# Nanobody mutations at the surface of YbeY

The target is the endoribonuclease YbeY from Gammaproteobacteria: MSTIVIDYQTESIPDDWLYPAEWRIQRWLDCALTVLAIDEALEVTIRLVDNDEITELNAEYRGKNAPTNVLSFPCDWDLPEEPRLLGDIVIAVQIVNQEAKAQKKKMEQHWAHMTIHGLLHLLDYDHIEEKEAQIMEDLERTILAQLGFPDPYCA

The starting binder is a nanobody, numbered sequentially along its chain: QVQLQESGGGLVQAGGSLRLSCTASGRSFSLYVMGWFRQAPGKDREFVAAIGGRGTRTDNAGSVKGRFTISRDNAKNTVYLQMNSLKPEDTAVYYCAAALGRRGLRAEDFRYWGQGTQVTVSS

The two are predicted to dock like this:
Amino acid sequence: MSTIVIDYQTESIPDDWLYPAEWRIQRWLDCALTVLAIDEALEVTIRLVDNDEITELNAEYRGKNAPTNVLSFPCDWDLPEEPRLLGDIVIAVQIVNQEAKAQKKKMEQHWAHMTIHGLLHLLDYDHIEEKEAQIMEDLERTILAQLGFPDPYCA
Amino acid sequence: QVQLQESGGGLVQAGGSLRLSCTASGRSFSLYVMGWFRQAPGKDREFVAAIGGRGTRTDNAGSVKGRFTISRDNAKNTVYLQMNSLKPEDTAVYYCAAALGRRGLRAEDFRYWGQGTQVTVSS
């Protein structure tokens, strides 16, 4: 079984905002690595941010002056160290919670989906082209089903 | 936008030590790869050291391995370069640099730069 170490950063948002406890994130990522058959020691940062912070990061990284729900910053640093540093998943708390409410999804279901989505981007999956999007979405469905969540792409 | 400000440069005798500091603006500091580069007169800017956002991963140019140590304090938005056993060939302007979503450790991979601080090592 692979082990993934999480650096869970919540310092930039108010303590009274609703977001998952770290042990939930750990469970979701452990399940994802099992489904992906990844058997190596990994490290990831998960940073929770407000809409203003993610807008600044999105403008800098993708050239888009708009908020987004999740950004992933892969680590391509070619160093032979364990655990392997995957990079950063940055999650906009307000947007993810608003999306869950608007889509009538349980908060945990939507947060798990967004977290797994961010992980797959760090692992170099992409949904820009139609074929790649299908592969990524199928993996997300499989991982979420293993966690007991419904298909996130089903109306 | 990240703004970077170096400090700690100066004149030092060969064999001596200096510690450079670089402070960064903003609240996303822990996501940036921070680096130090240097430029001697008439030469290209060269990589010195880099540190990942958490501070657990570092890389040093071969010419400074064992002598220079990069570190960071994310609570203070500061990156440091501890320079020991300084040699006259370490004389240069030292630049702090930052990158988000890094591809490599060349100068062109870093988007933000400080104005530099002079380090002069006398023989």

Every structure and binding effect described here is computed rather than measured.

## Along the target's strands and helices

True or false: L31Y, in the binder's CDR1, changes predicted binding very little compared with the starting design, our first baseline.

False; predicted binding deteriorates sharply. L31 nestles against the target's R47, D88 and V90, on strands, and L57, on a helix. With tyrosine there, no reliable bound arrangement emerges, so its contacts cannot be described. The site probably suits a compact hydrophobic side chain and lacks room for a ring with a polar tip.

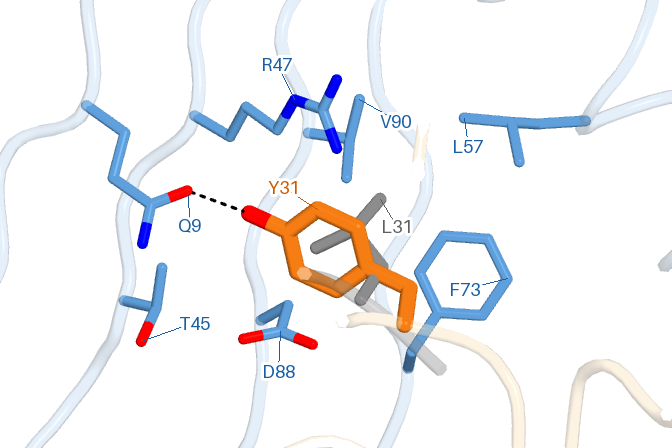
The L31Y site among target Q9, T45, R47, L57, F73, D88 and V90, with the old side chain gray, the new one orange and target residues blue. In every panel, a dashed line is a polar contact in that particular model; the text goes by what most predictions agree on, which may be fewer bonds.

Should the Y112W mutant be expected to bind worse than the baseline?

No, it should bind about the same. At this CDR3 position, tyrosine and tryptophan both rest against the target's helical E60, so either ring seems to serve. The backbone of the binder's Q1 also gains a hydrogen bond to E60, without evident benefit. The baseline keeps Y112.

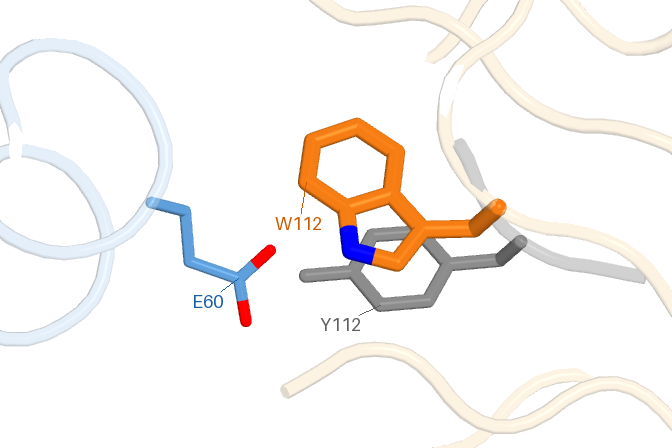
Y112W beside target E60.

How would you characterise the effect of T56F, in CDR2?

Unfavourable: predicted binding suffers. T56 only grazes the target's E43, and phenylalanine finds no lasting partner. Elsewhere, the binder's L100 reaches target L57, but R27 loses its backbone hydrogen bond to target R47 and R102 leaves target W77. The ring may unsettle the fit while burying little itself. T56 stays.

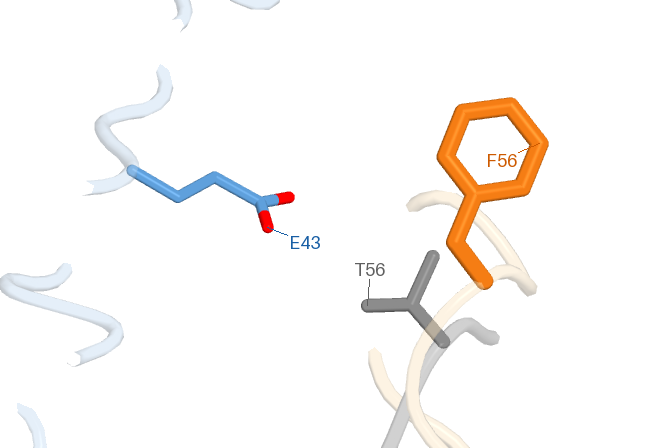
T56F near target E43.

Could you tell me whether L31D/G101D improves predicted affinity?

No, predicted affinity drops steeply, and the model cannot place the binder with any certainty. In the baseline, L31 occupies its site by target L57 and V90, while G101 in CDR3 lightly brushes target Y61 and F73. Putting negative charges near hydrophobic residues, on an already acidic surface, is plausibly costly. The mutations come together, so their shares of the loss are unknown, and neither is kept.

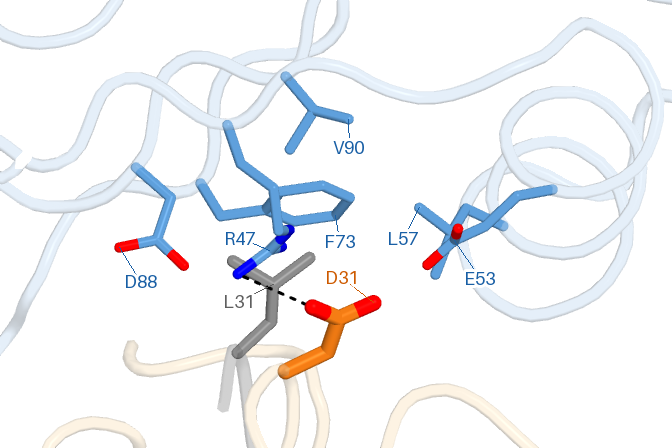
L31D among target R47, E53, L57, F73, D88 and V90.

Relative to the baseline, would R27G/Y32G be expected to raise or lower binding?

Lower it, most likely, and by a lot. In CDR1, R27 forms salt bridges with the target's D50 and E53, and its backbone bonds to target R47. Y32 lies against target E60 and hydrogen-bonds to it. The mutant has no dependable docked structure. Glycines remove both side chains and may loosen the loop, though this pair cannot show which loss matters more. The baseline stands.

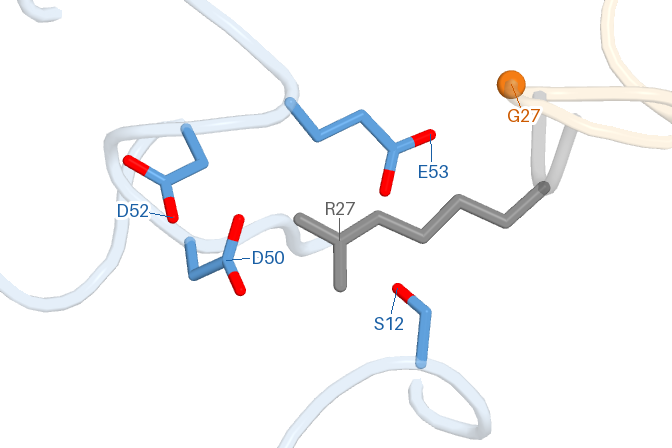
R27G near target S12, D50, D52 and E53.

Does R27T weaken the modelled interaction?

Yes, it does. Threonine hydrogen-bonds to the target's E56, but the salt bridges to D50 and E53 and the backbone bond to R47 disappear. The binder's R57 also loses touch with target W77. A short, neutral side chain seems a poor substitute for a long, positive one at this acidic patch, so R27 remains.

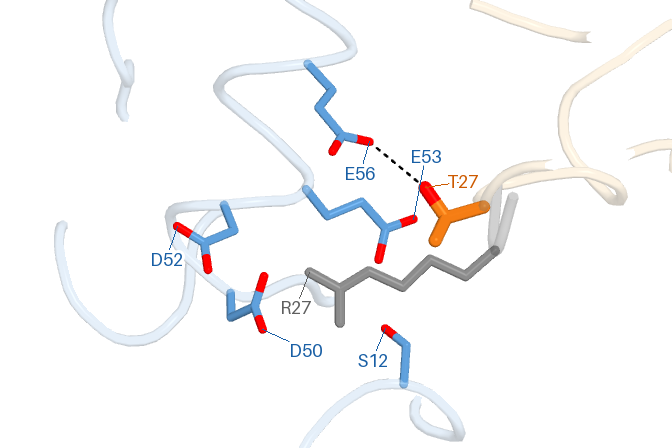
R27T with target S12, D50, D52, E53 and E56.

## CDR2 and CDR3 at the strands and nearby residues

True or false: compared with the baseline, G52N/R54N changes predicted binding very little.

False; predicted binding improves greatly. In CDR2, G52 only skims the target's W77, whereas N52 lies against both W77 and L85. R54 contacts target D7 and forms a salt bridge with E43, whereas N54 hydrogen-bonds to both strand residues and stays against D7. The binder's R57 gains a bond to the backbone of target E82, while R102 leaves W77.

Filling the space by W77 and fitting a short amide against the strands may both help, but this mutant cannot divide the credit. It becomes the baseline.

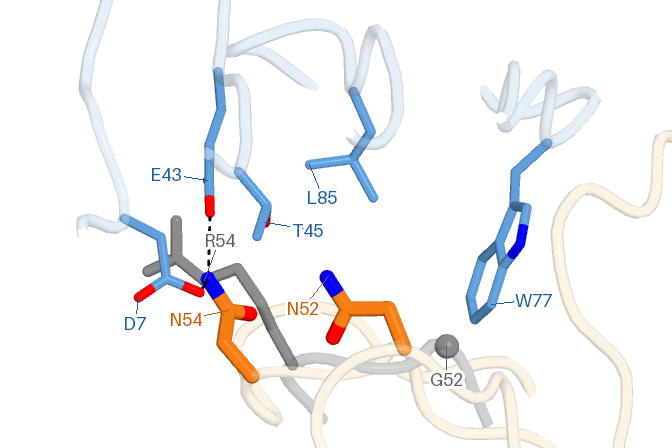
G52N/R54N with target D7, E43, T45, W77 and L85.

Is the L100I mutant likely to bind worse than this new baseline?

No, it is predicted to bind about equally well. L100, in CDR3, now leans on the target's F73, and isoleucine reaches Y61 as well. The binder's R111 also meets Y61, and the Q1 backbone bonds to target E60. These similarly sized hydrophobic side chains appear interchangeable here, and L100 is retained.

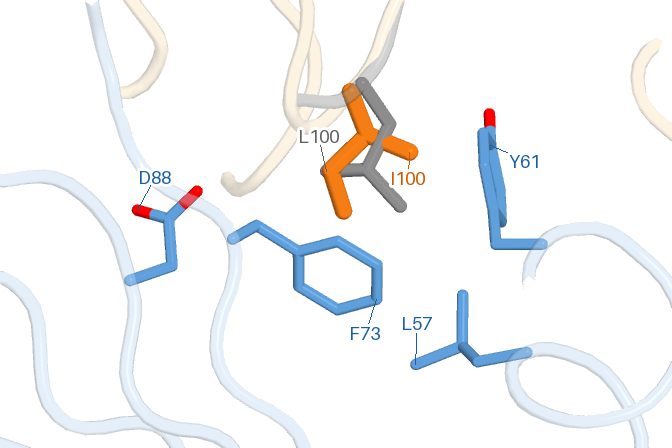
L100I among target L57, Y61, F73 and D88.

What about the effect of L100M?

Neutral: predicted binding is essentially unaltered. Flexible methionine extends beyond the target's F73 to L57 and Y61. The binder's S30 gains a backbone bond to target Q9 and R111 settles against E60 and Y61, but L31 loses target V90. Gains and losses may offset one another, and the baseline is unchanged.

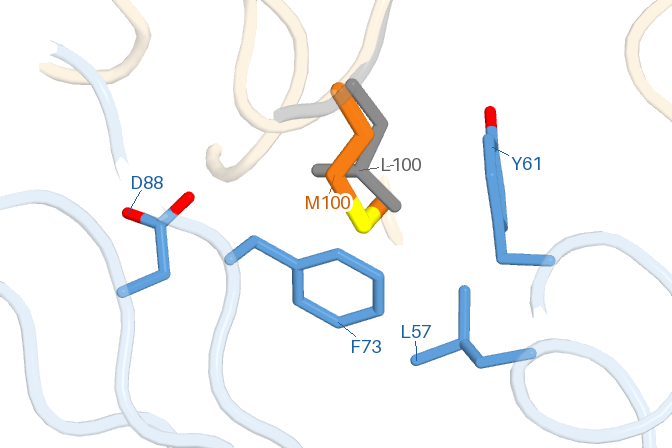
L100M among target L57, Y61, F73 and D88.

May I ask whether N54Y improves predicted affinity?

No, predicted affinity drops. Tyrosine lies against the target's D7 and E43 but lacks the hydrogen bonds that asparagine makes to them. The binder's N52 picks up a bond to E43, apparently not enough to compensate. These carboxylates seem better served by a small hydrogen-bond donor than by an aromatic ring, so N54 stays.

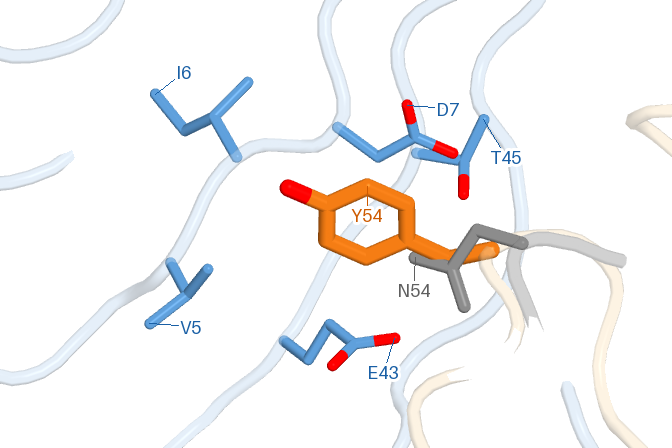
N54Y beside target V5, I6, D7, E43 and T45.

Would L100W be expected to raise or lower binding against the baseline?

Lower it, most likely. Tryptophan touches the target's L57, Y61 and F73, just as methionine does. The binder's S30 also gains a hydrogen bond to target E11, and R111 meets E60. The contacts alone do not explain the decline. Since leucine, isoleucine and methionine fare alike, the large rigid ring may simply fit less comfortably. L100 is kept.

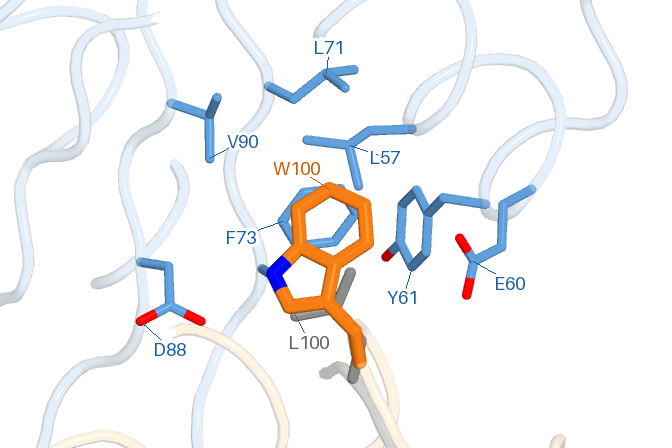
L100W among target L57, E60, Y61, L71, F73, D88 and V90.

## Around the W77 loop and the strands

Does R102G, in CDR3, weaken the modelled interaction?

No, the modelled interaction tightens. R102 makes only glancing contact with the target's P74, C75 and D76. With glycine, the binder's backbone hydrogen-bonds directly to the backbone of P74 and D76, and L100 gains contact with target L57. Glycine's small size and flexibility probably let the two loops draw together, which seems worth more than a loosely placed positive charge. This mutant becomes the baseline.

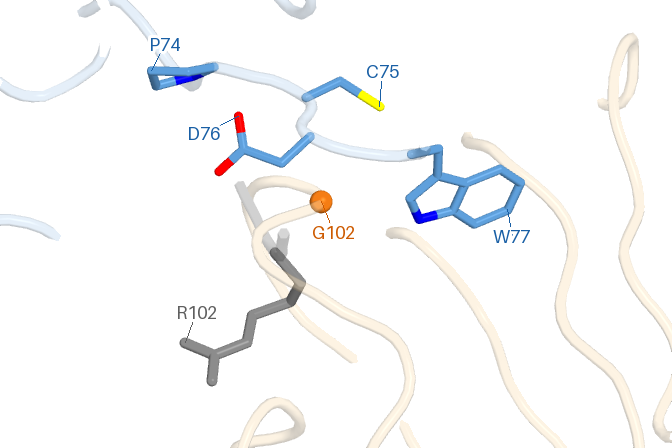
R102G beside target P74, C75, D76 and W77.

True or false: N54R, which restores the starting residue, changes predicted binding very little from the baseline.

False; predicted binding deteriorates. Arginine regains its salt bridge with the target's E43 and still touches D7, but asparagine's hydrogen bonds to the pair are gone. The binder's R103 also loses a salt bridge with target D76. Because N52 is still present, this shows that N54 contributes in its own right in this background. Together with N54Y, it suggests that a short, well-placed donor matters more here than opposite charge. N54 remains.

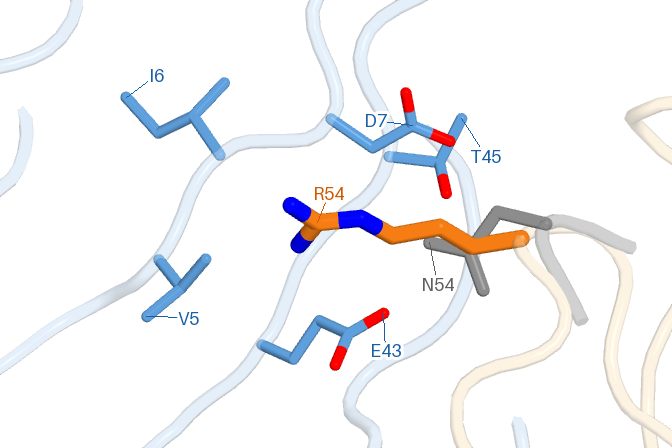
N54R beside target V5, I6, D7, E43 and T45.

Should we expect the L31T/R103N mutant to bind worse than the baseline?

Yes, it is predicted to bind far worse. T31 touches the target's F73 but gives up leucine's contacts with R47, L57, D88 and V90. In CDR3, N103 rests against target D76 and bonds to its backbone, replacing arginine's salt bridge. The binder's G102 loses its own backbone bond to D76.

New contacts from the binder's S28 to target L57, and from R57 to target E43 through a salt bridge, do not make up the difference. An underfilled site at position 31 would fit the earlier results, but R103N may contribute too. Neither mutation is carried forward.

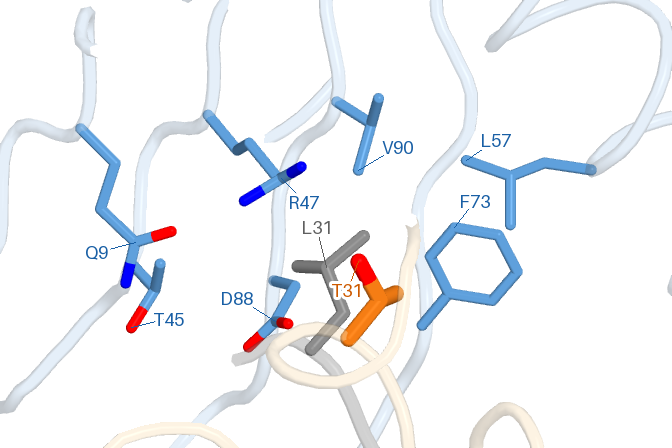
L31T among target Q9, T45, R47, L57, F73, D88 and V90.

How would you describe the effect of L105N, in CDR3?

Favourable: predicted binding improves. L105 rests against the target's W77, while asparagine has no persistent target contact. Elsewhere, the binder's S30 gains a backbone bond to target Q9, R103 lies against D76 and R111 meets Y61. Meanwhile, L31 loses target L57, and Y32 loses both its hydrogen bond and its close contact with target E60.

These contacts offer no clear explanation, though removing the leucine may let the binder settle a little differently. L105N joins the baseline.

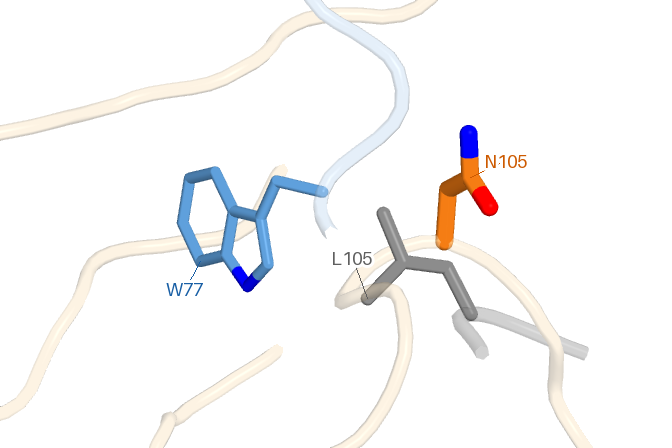
L105N near target W77.

## The interface as a whole

The best design carries G52N/R54N/R102G/L105N. It has a confidently modelled interface and is predicted to bind far better than the starting nanobody.

Its sequence is: QVQLQESGGGLVQAGGSLRLSCTASGRSFSLYVMGWFRQAPGKDREFVAAINGNGTRTDNAGSVKGRFTISRDNAKNTVYLQMNSLKPEDTAVYYCAAALGGRGNRAEDFRYWGQGTQVTVSS

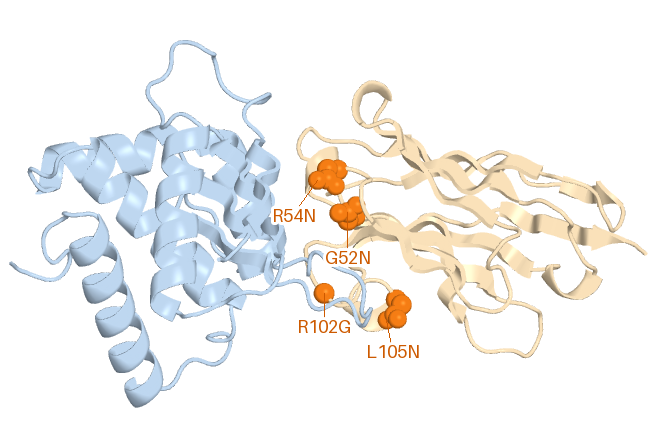
The whole final complex, with the target pale blue, the binder pale orange and the side chains that differ from the start shown as orange spheres.

What does YbeY want from a binder?

In CDR1, the predictions favor a long, positive R27 facing target D50 and E53, and a compact hydrophobic L31 against target R47, D88 and V90. The binder's S28 and S30 add hydrogen bonds around them.

In CDR2, they favor N54 as a short donor to target D7 and E43. It is accompanied by N52 against target W77 and L85, although N52 is never tested alone. The binder's V33, A50 and D59 also border W77, and R57 pairs with target E81.

In CDR3, they favor a medium-sized hydrophobic residue at 100, near target Y61 and F73, and glycine at 102 for backbone pairing with target P74 and D76. Asparagine is preferred to leucine at 105. The binder's R103 ends up in a salt bridge with target D78, and either tyrosine or tryptophan serves at 112 beside target E60.

The predictions argue against bulky rings at binder positions 31, 54, 56 and 100, against shortening R27, and against the paired mutations that make position 31 polar or charged. Even on this acidic surface, they favor arginine only selectively: at 54 and 102, smaller residues that hydrogen-bond directly are predicted to do better.